Substitutions in a minibinder directed at a Novosphingobium PilZ domain-containing protein

The starting design is an 86-residue minibinder that lays the strands of a sheet against a PilZ domain-containing protein from an unclassified Novosphingobium. All structures and outcomes here are predictions, with no experimental affinity data behind them.

Target sequence: MQPRQETRSPILWRVQVRAENGLRSFGHMIDLSAGGCCIEAEDKPPRIKSRILVRPDGLDGFAAQVQWVRGRQFGAAFDRPIYGPVLDHFVRKHAALAPYVSLGALG

Starting design: LEKIKKLLKEAGVSEKDIEKLVDKGKFPYMNYIVQAIEVKLENKTIYIQIMKNKKGEEWAPMFFVVDGDDVSMFEDFEKFKKFLQQ

Structure prediction before any mutation:
Amino acid sequence: MQPRQETRSPILWRVQVRAENGLRSFGHMIDLSAGGCCIEAEDKPPRIKSRILVRPDGLDGFAAQVQWVRGRQFGAAFDRPIYGPVLDHFVRKHAALAPYVSLGALG
Amino acid sequence: LEKIKKLLKEAGVSEKDIEKLVDKGKFPYMNYIVQAIEVKLENKTIYIQIMKNKKGEEWAPMFFVVDGDDVSMFEDFEKFKKFLQQ
């Protein structure tokens, strides 16, 4: 079995993405692990290696760095991990109704 | 650990609950060591996450508050304190 923090769980959770210059954009977090997430941007994704704040509704947000960009989807690595029991709560609360592979990556 | 207990007391957590805290251990993350502490209250659970570089220099703690199906997260102690006292 793979370690839990390496497993990406399918979710659907609306997020604001804030760039270092304060510009805001929106998207949906479509998978989540202790160390990162995949987001499908509503418009343009952020630039690779740029630093962002991923802000799901009601949270301070996760400081992160963009690791990859593919179409409208991008992956971000968190500066601080999500503690496992907390990750479990997020995944349960925001679980996708149907499993998706990646909304934009199949193209 | 003593700094975390002082912060919890400042946030209004009872001494009895603070005495029951559980050190969940340390684990690596990137170039850092992360420590998690659990504090159970009557109807909520607080998780405190401390991140240190290899020299032992600490980031400010991150706080998670689990209340049933709701989870709140704070990187700022004053916001965490305000949330607990509302």

The binder's first four strands meet the target loop running from Asp79 to Tyr83. Its fourth and fifth strands reach a target helix bearing Val86, His89 and Phe90, and the fifth also lies against the target stretch from Leu59 to Phe62. Salt bridges join binder Asp70, Glu75 and Lys79 to target Lys93, Arg80 and Asp60, respectively. Each trial alters the parent sequence, meaning the best design up to that point.

Trial 1 introduces A36P, and the variant is predicted to perform far worse against the target than the parent sequence. Binder Ala36, in the second strand, rests against target Tyr83, whereas the proline variant cannot be placed reliably on the target. Proline lacks a backbone NH and restricts backbone angles, so it probably disturbs the strand.

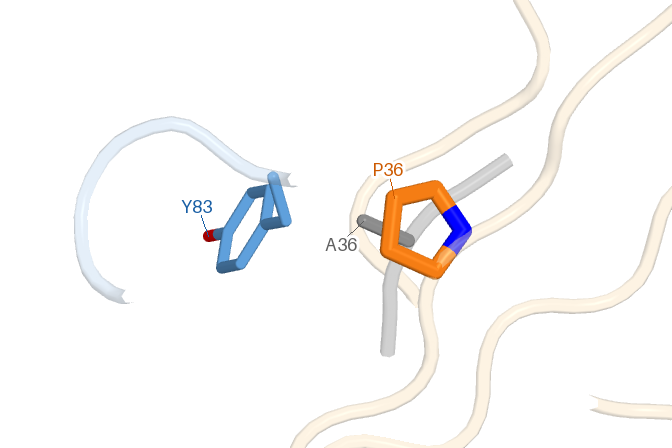
Close-up of A36P beside target Tyr83, with the old side chain in gray, the new one in orange and target residues in blue. These views use one predicted model apiece and draw its polar contacts as dashes; a bond that most other predictions lack is treated as absent in the text.

In trial 2, the M30K form of the binder is predicted to grip the target more tightly. Met30, in a binder loop, only grazes target Ala77 and Phe78. Lysine hydrogen-bonds to the Phe78 backbone, and the backbone of binder Asp69 gains a bond to target Lys93. A long side chain with a donor at its tip appears to suit this accessible stretch of target backbone. M30K enters the parent sequence.

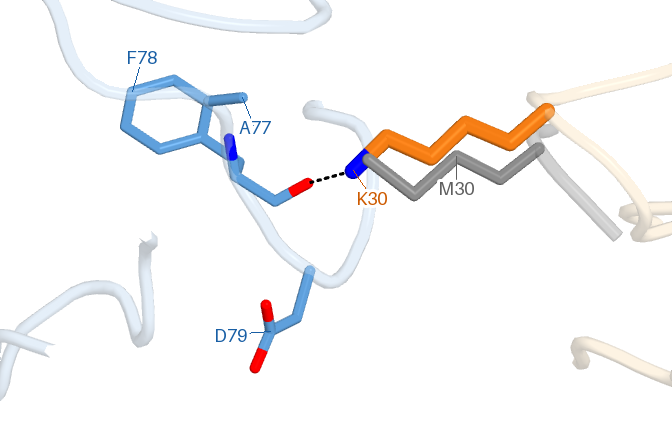
M30K with target Ala77, Phe78 and Asp79.

Introducing V71T in trial 3 leaves predicted affinity about the same. Binder Val71, in the fifth strand, lies against target His89 and Phe90. Threonine, similar in shape, keeps that packing and adds a hydrogen bond to His89, which may only repay the cost of taking its hydroxyl out of water. Valine stays.

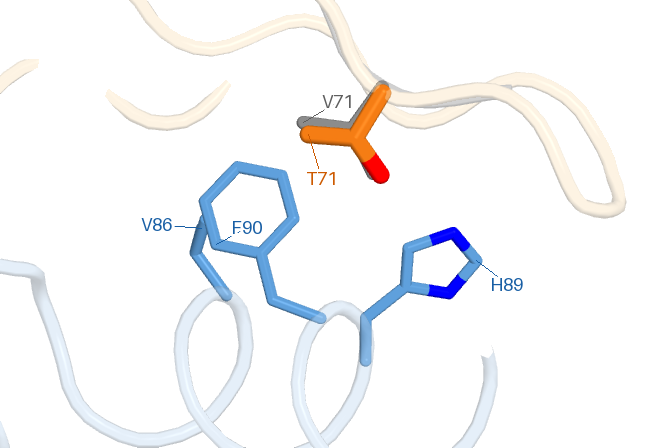
V71T with target Val86, His89 and Phe90.

Relative to the parent sequence, Y29N in trial 4 is predicted to strongly disfavor complex formation. Binder Tyr29, in the first strand, hydrogen-bonds to the backbone of target Gly35 and Phe78 while nestling against Gly35, Arg80 and Pro81. With asparagine, no dependable complex emerges. The shorter side chain presumably cannot fill this space and reach the same backbone groups.

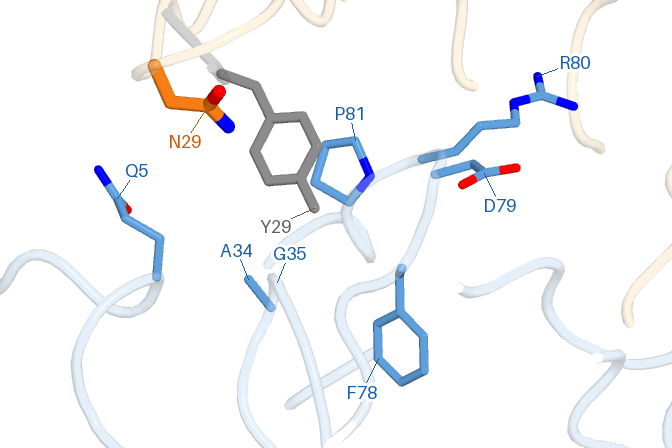
Y29N with target Gly35, Phe78, Arg80 and Pro81.

Trial 5 combines Y29E+K30I+Q49L, and the variant is predicted to perform far worse than the parent sequence. In the parent, all three binder residues bond to target backbone: Tyr29 at Gly35 and Phe78, Lys30 at Phe78, and third-strand Gln49 at Pro81 and Tyr83. The variant has no well-defined binding position. None of the new side chains ordinarily donates a hydrogen bond, a plausible cause, although their effects cannot be separated.

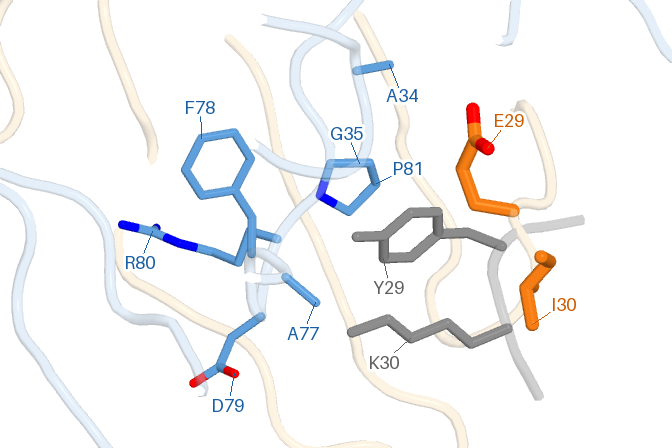
Y29E and K30I with target Gly35, Phe78, Arg80 and Pro81.

In trial 6, the A36F+Y47I+M62Y form is predicted to grip the target less tightly. Binder Phe36 reaches target Pro81 as well as Tyr83, and binder Tyr62 meets target Arg80 as methionine did. In the third strand, however, Ile47 keeps only target Tyr83, giving up the tyrosine's contacts with Pro85 and Val86. Binder Tyr29 and Gln49 also lose their bonds to the backbone of target Gly35 and Tyr83, respectively. These losses seem to outweigh the gains, among them a bond from binder Glu38 to Tyr83.

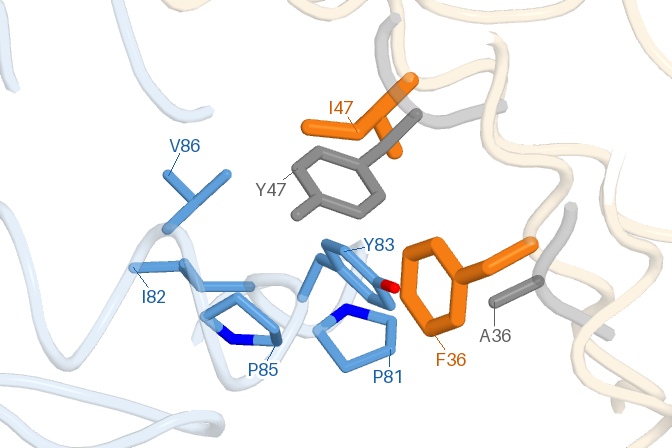
Y47I and A36F with target Pro81, Tyr83, Pro85 and Val86.

Introducing Y32L+P61G+F64S in trial 7 increases predicted affinity. Binder Leu32, in the second strand, brushes target Asp79, where tyrosine made no lasting contact. In the fourth strand, Gly61 forms a backbone hydrogen bond to target Arg80, which proline hardly reached, and Ser64 keeps the phenylalanine's contact with target Val86. Binder Met73 gains target Ile82 and Phe90, while binder Gln49 trades its bond to the Tyr83 backbone for packing against that residue. A more flexible, less bulky strand may let the sheet settle closer, but no substitution can be credited alone. All three are carried forward.

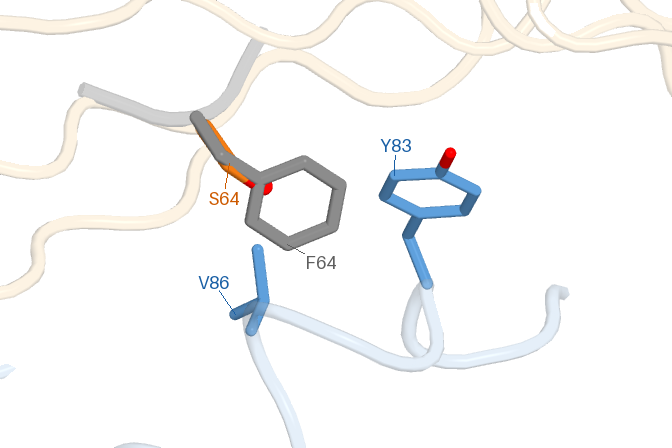
F64S with target Tyr83 and Val86.

Relative to this new parent sequence, M73L in trial 8 is predicted to disfavor complex formation. Binder Met73, in the fifth strand, fits among target Phe62, Ile82 and Phe90. Leucine keeps the aromatic neighbors but loses Ile82, and new binder contacts with target Arg80 and Pro81 do not compensate. The longer, unbranched methionine probably reaches further into this hydrophobic patch.

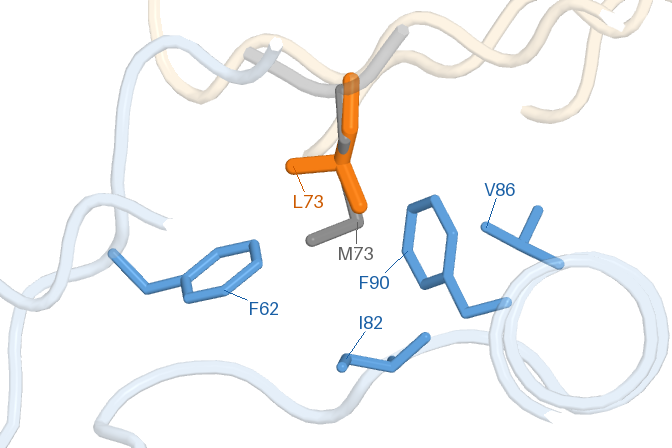
M73L with target Phe62, Ile82, Val86 and Phe90.

Trial 9 applies A36P to the current parent sequence, and the variant is predicted to perform far worse. This time a complex forms in the model, with proline touching target Tyr83 as alanine did and binder Glu38 bonding to it. Further away, binder Gly61 loses its bond to target Arg80, and binder Met73 and Glu75 part from target Ile82 and Phe62. A distorted strand may be shifting the whole sheet.

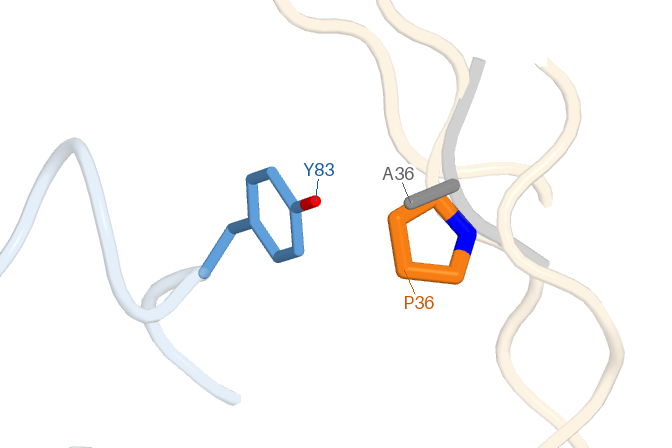
A36P with target Tyr83.

In trial 10, the G61A form is predicted to grip the target much less tightly. Binder Gly61's backbone bond to target Arg80 gives way to a glancing contact. Binder Met73 loses target Ile82, and binder Glu75 loses Phe62 and its bond to the target Ala63 backbone. Even a methyl group may hinder the backbone shape or close approach that glycine allows.

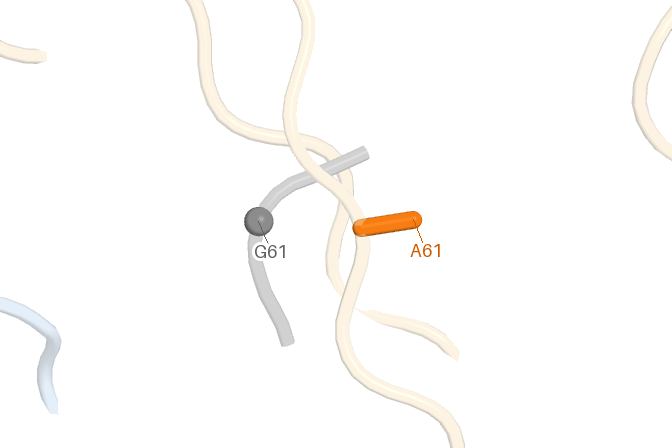
G61A, with no target residue near enough to be drawn.

Introducing A36P+K44M+S64A in trial 11 greatly decreases predicted affinity. Binder Pro36 and Ala64 still touch target Tyr83 and Val86, respectively, and binder loop position 44 stays clear of the target with either side chain. Yet binder Tyr29, Gln49 and Gly61 lose hydrogen bonds to target Gly35, Pro81 and Arg80, in that order. The proline could account for the result, given its effect alone, so little is learned about the other substitutions.

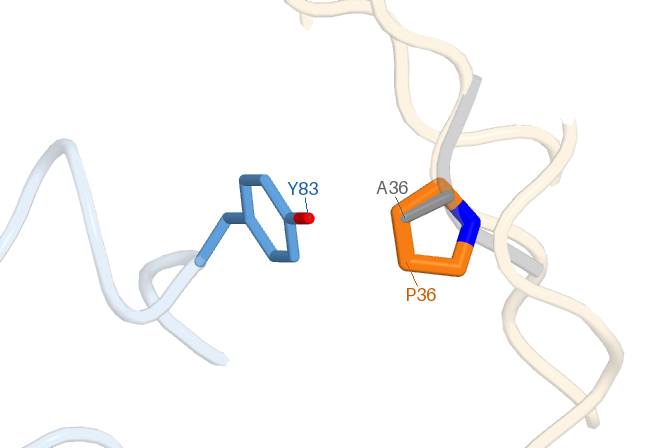
A36P, from the combined variant, with target Tyr83.

Relative to the parent sequence, L32M+A36P+V71N in trial 12 is predicted to strongly disfavor complex formation. The parent's Leu32 skims target Asp79, its Ala36 meets Tyr83, and its Val71 meets His89 and Phe90. The variant gives no trustworthy arrangement in which to compare these contacts. Proline is again the likeliest cause, although asparagine may also match the target helix less well than valine or threonine.

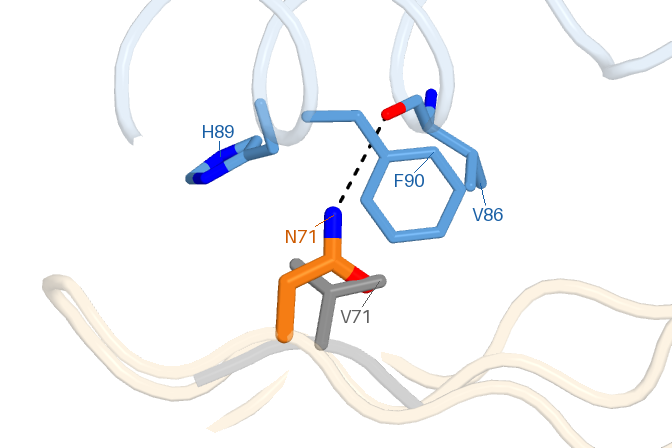
V71N with target Val86, His89 and Phe90.

Trial 13 combines K30E+S64I+E75Y, and the variant is predicted to perform far worse than the parent sequence. How it would sit on the target is uncertain. Glutamate removes the binder's donor to the target Phe78 backbone, and isoleucine puts a branched side chain beside target Val86. Tyrosine replaces binder Glu75, a loop residue that pairs with target Arg80, touches Phe62 and bonds to the Ala63 backbone. The loss of these polar links is a plausible but untested explanation.

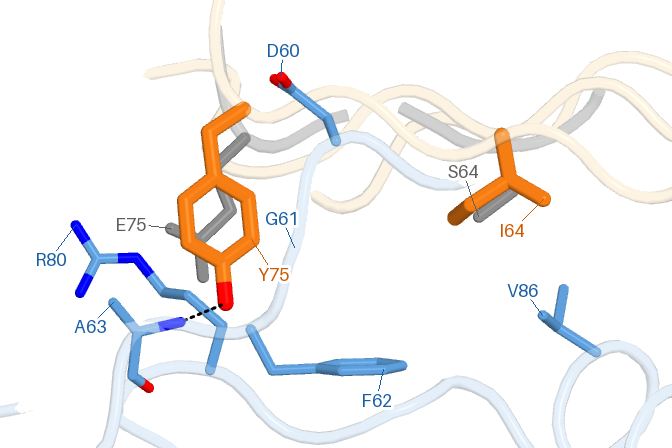
E75Y and S64I with target Phe62, Ala63, Arg80 and Val86.

In trial 14, the L1M form is predicted to grip the target more tightly. Neither leucine nor methionine at the binder's N-terminus makes sustained contact with the target, so the interface does not explain the gain. L1M joins the parent sequence.

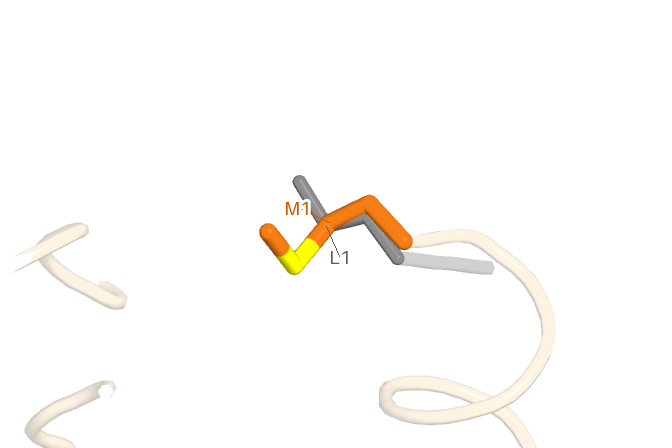
L1M, with no target residue near enough to be drawn.

Introducing Y29F+G61A+M62N in trial 15 sharply decreases predicted affinity. Binder Phe29 occupies the tyrosine's site but, lacking the hydroxyl, makes no bonds to the backbone of target Gly35 and Phe78. Binder Asn62 bonds to target Arg80, which methionine only grazed. Binder Ala61 keeps its backbone bond to Arg80 here, so alanine does not always break that link, although binder Met73 again loses target Ile82. Both the missing hydroxyl and the alanine may contribute.

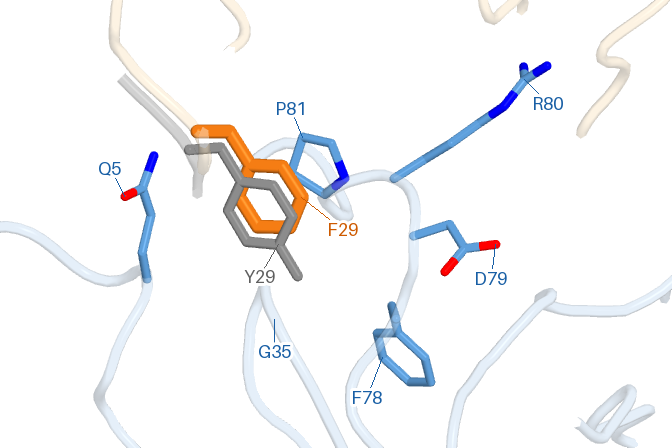
Y29F with target Gly35, Phe78, Asp79, Arg80 and Pro81.

Relative to the parent sequence, E75W in trial 16 is predicted to strongly disfavor complex formation. The binder's tryptophan lies against target Arg80 and bonds to the backbone of target Gly61, but the glutamate's salt bridge and its contacts with target Phe62 and Ala63 disappear. Binder Gly61 also loses its bond to Arg80. Together with the earlier tyrosine variant, this suggests that an aromatic ring cannot stand in for the carboxylate.

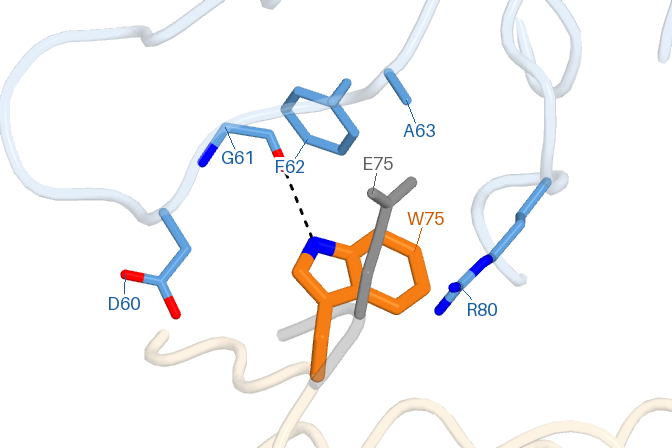
E75W with target Gly61, Phe62, Ala63 and Arg80.

Trial 17 combines Y29Q+F74W+K79R, and the variant is predicted to perform far worse than the parent sequence. Binder Trp74 in the fifth strand and Arg79 in the third helix preserve their predecessors' contacts with target Asp60, including the salt bridge from position 79. Binder Gln29 keeps only target Pro81 and loses the tyrosine's backbone bonds, while binder Phe27 and Val34 lose Pro81. Position 29 is the likeliest source of the decline, in line with Y29N.

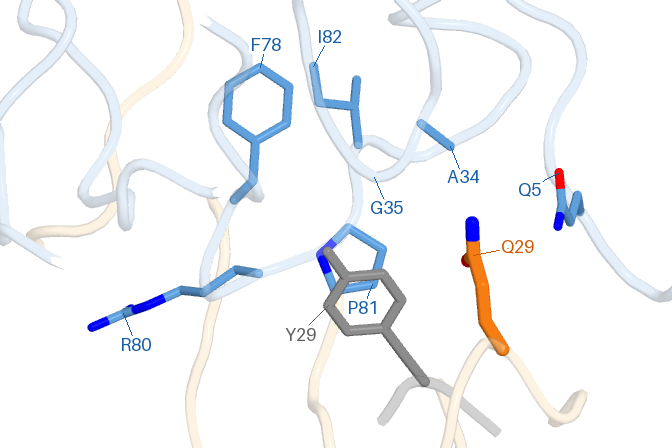
Y29Q with target Gly35, Phe78, Arg80 and Pro81.

In trial 18, the F27A+A36W+Q49P form is predicted to grip the target much less tightly. In the parent sequence, first-strand Phe27 covers target Pro81, Ala36 meets Tyr83, and Gln49 bonds to the Pro81 backbone. No credible binding arrangement is found for the variant. Removing a ring, adding a bulky indole and placing proline in a strand could each upset the fit around this target loop.

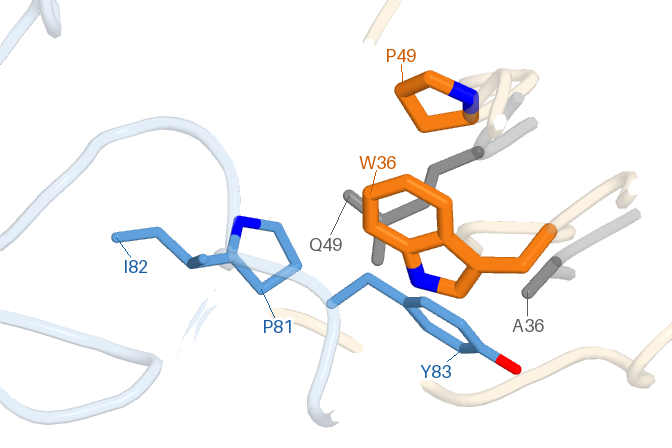
A36W and Q49P with target Pro81, Ile82 and Tyr83.

The best design overall is that of trial 14, carrying L1M+M30K+Y32L+P61G+F64S. It is predicted to bind far better than the starting design, and its interface is modelled with confidence.

Final design: MEKIKKLLKEAGVSEKDIEKLVDKGKFPYKNLIVQAIEVKLENKTIYIQIMKNKKGEEWAGMFSVVDGDDVSMFEDFEKFKKFLQQ

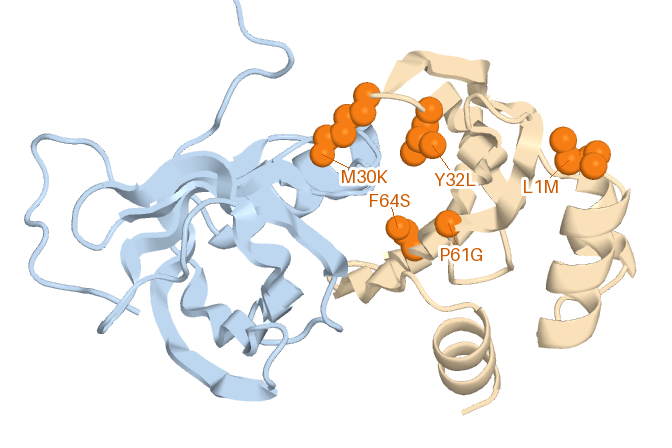
The whole final complex, with the target in pale blue, the binder in pale orange and side chains that differ from the start as orange spheres.

The predictions favor a binder that surrounds the target's Arg80 to Tyr83 loop and hydrogen-bonds to nearby backbone. Binder position 29 is best served by tyrosine, whose ring meets target Pro81 and whose hydroxyl reaches Gly35 and Phe78. Lysine at binder position 30 adds a donor for Phe78. Around target Arg80, the binder does best with glycine at 61 and an acidic side chain at 75. The target's Phe62, Ile82 and Phe90 patch prefers methionine to leucine at binder position 73, while its His89 and Phe90 accept valine or threonine at 71. Binder Phe27, Tyr47, Gln49, Ser64 and Lys79 complete the interface, but their positions are varied only in combinations, so their individual worth is less certain.

The predictions weigh against proline at binder position 36, alanine at 61, aromatic residues at 75 and any of the tested replacements for Tyr29. A new contact is not sufficient in itself: the bond from binder Glu38 to target Tyr83 recurs in variants predicted to bind worse, each of which gives up contacts elsewhere.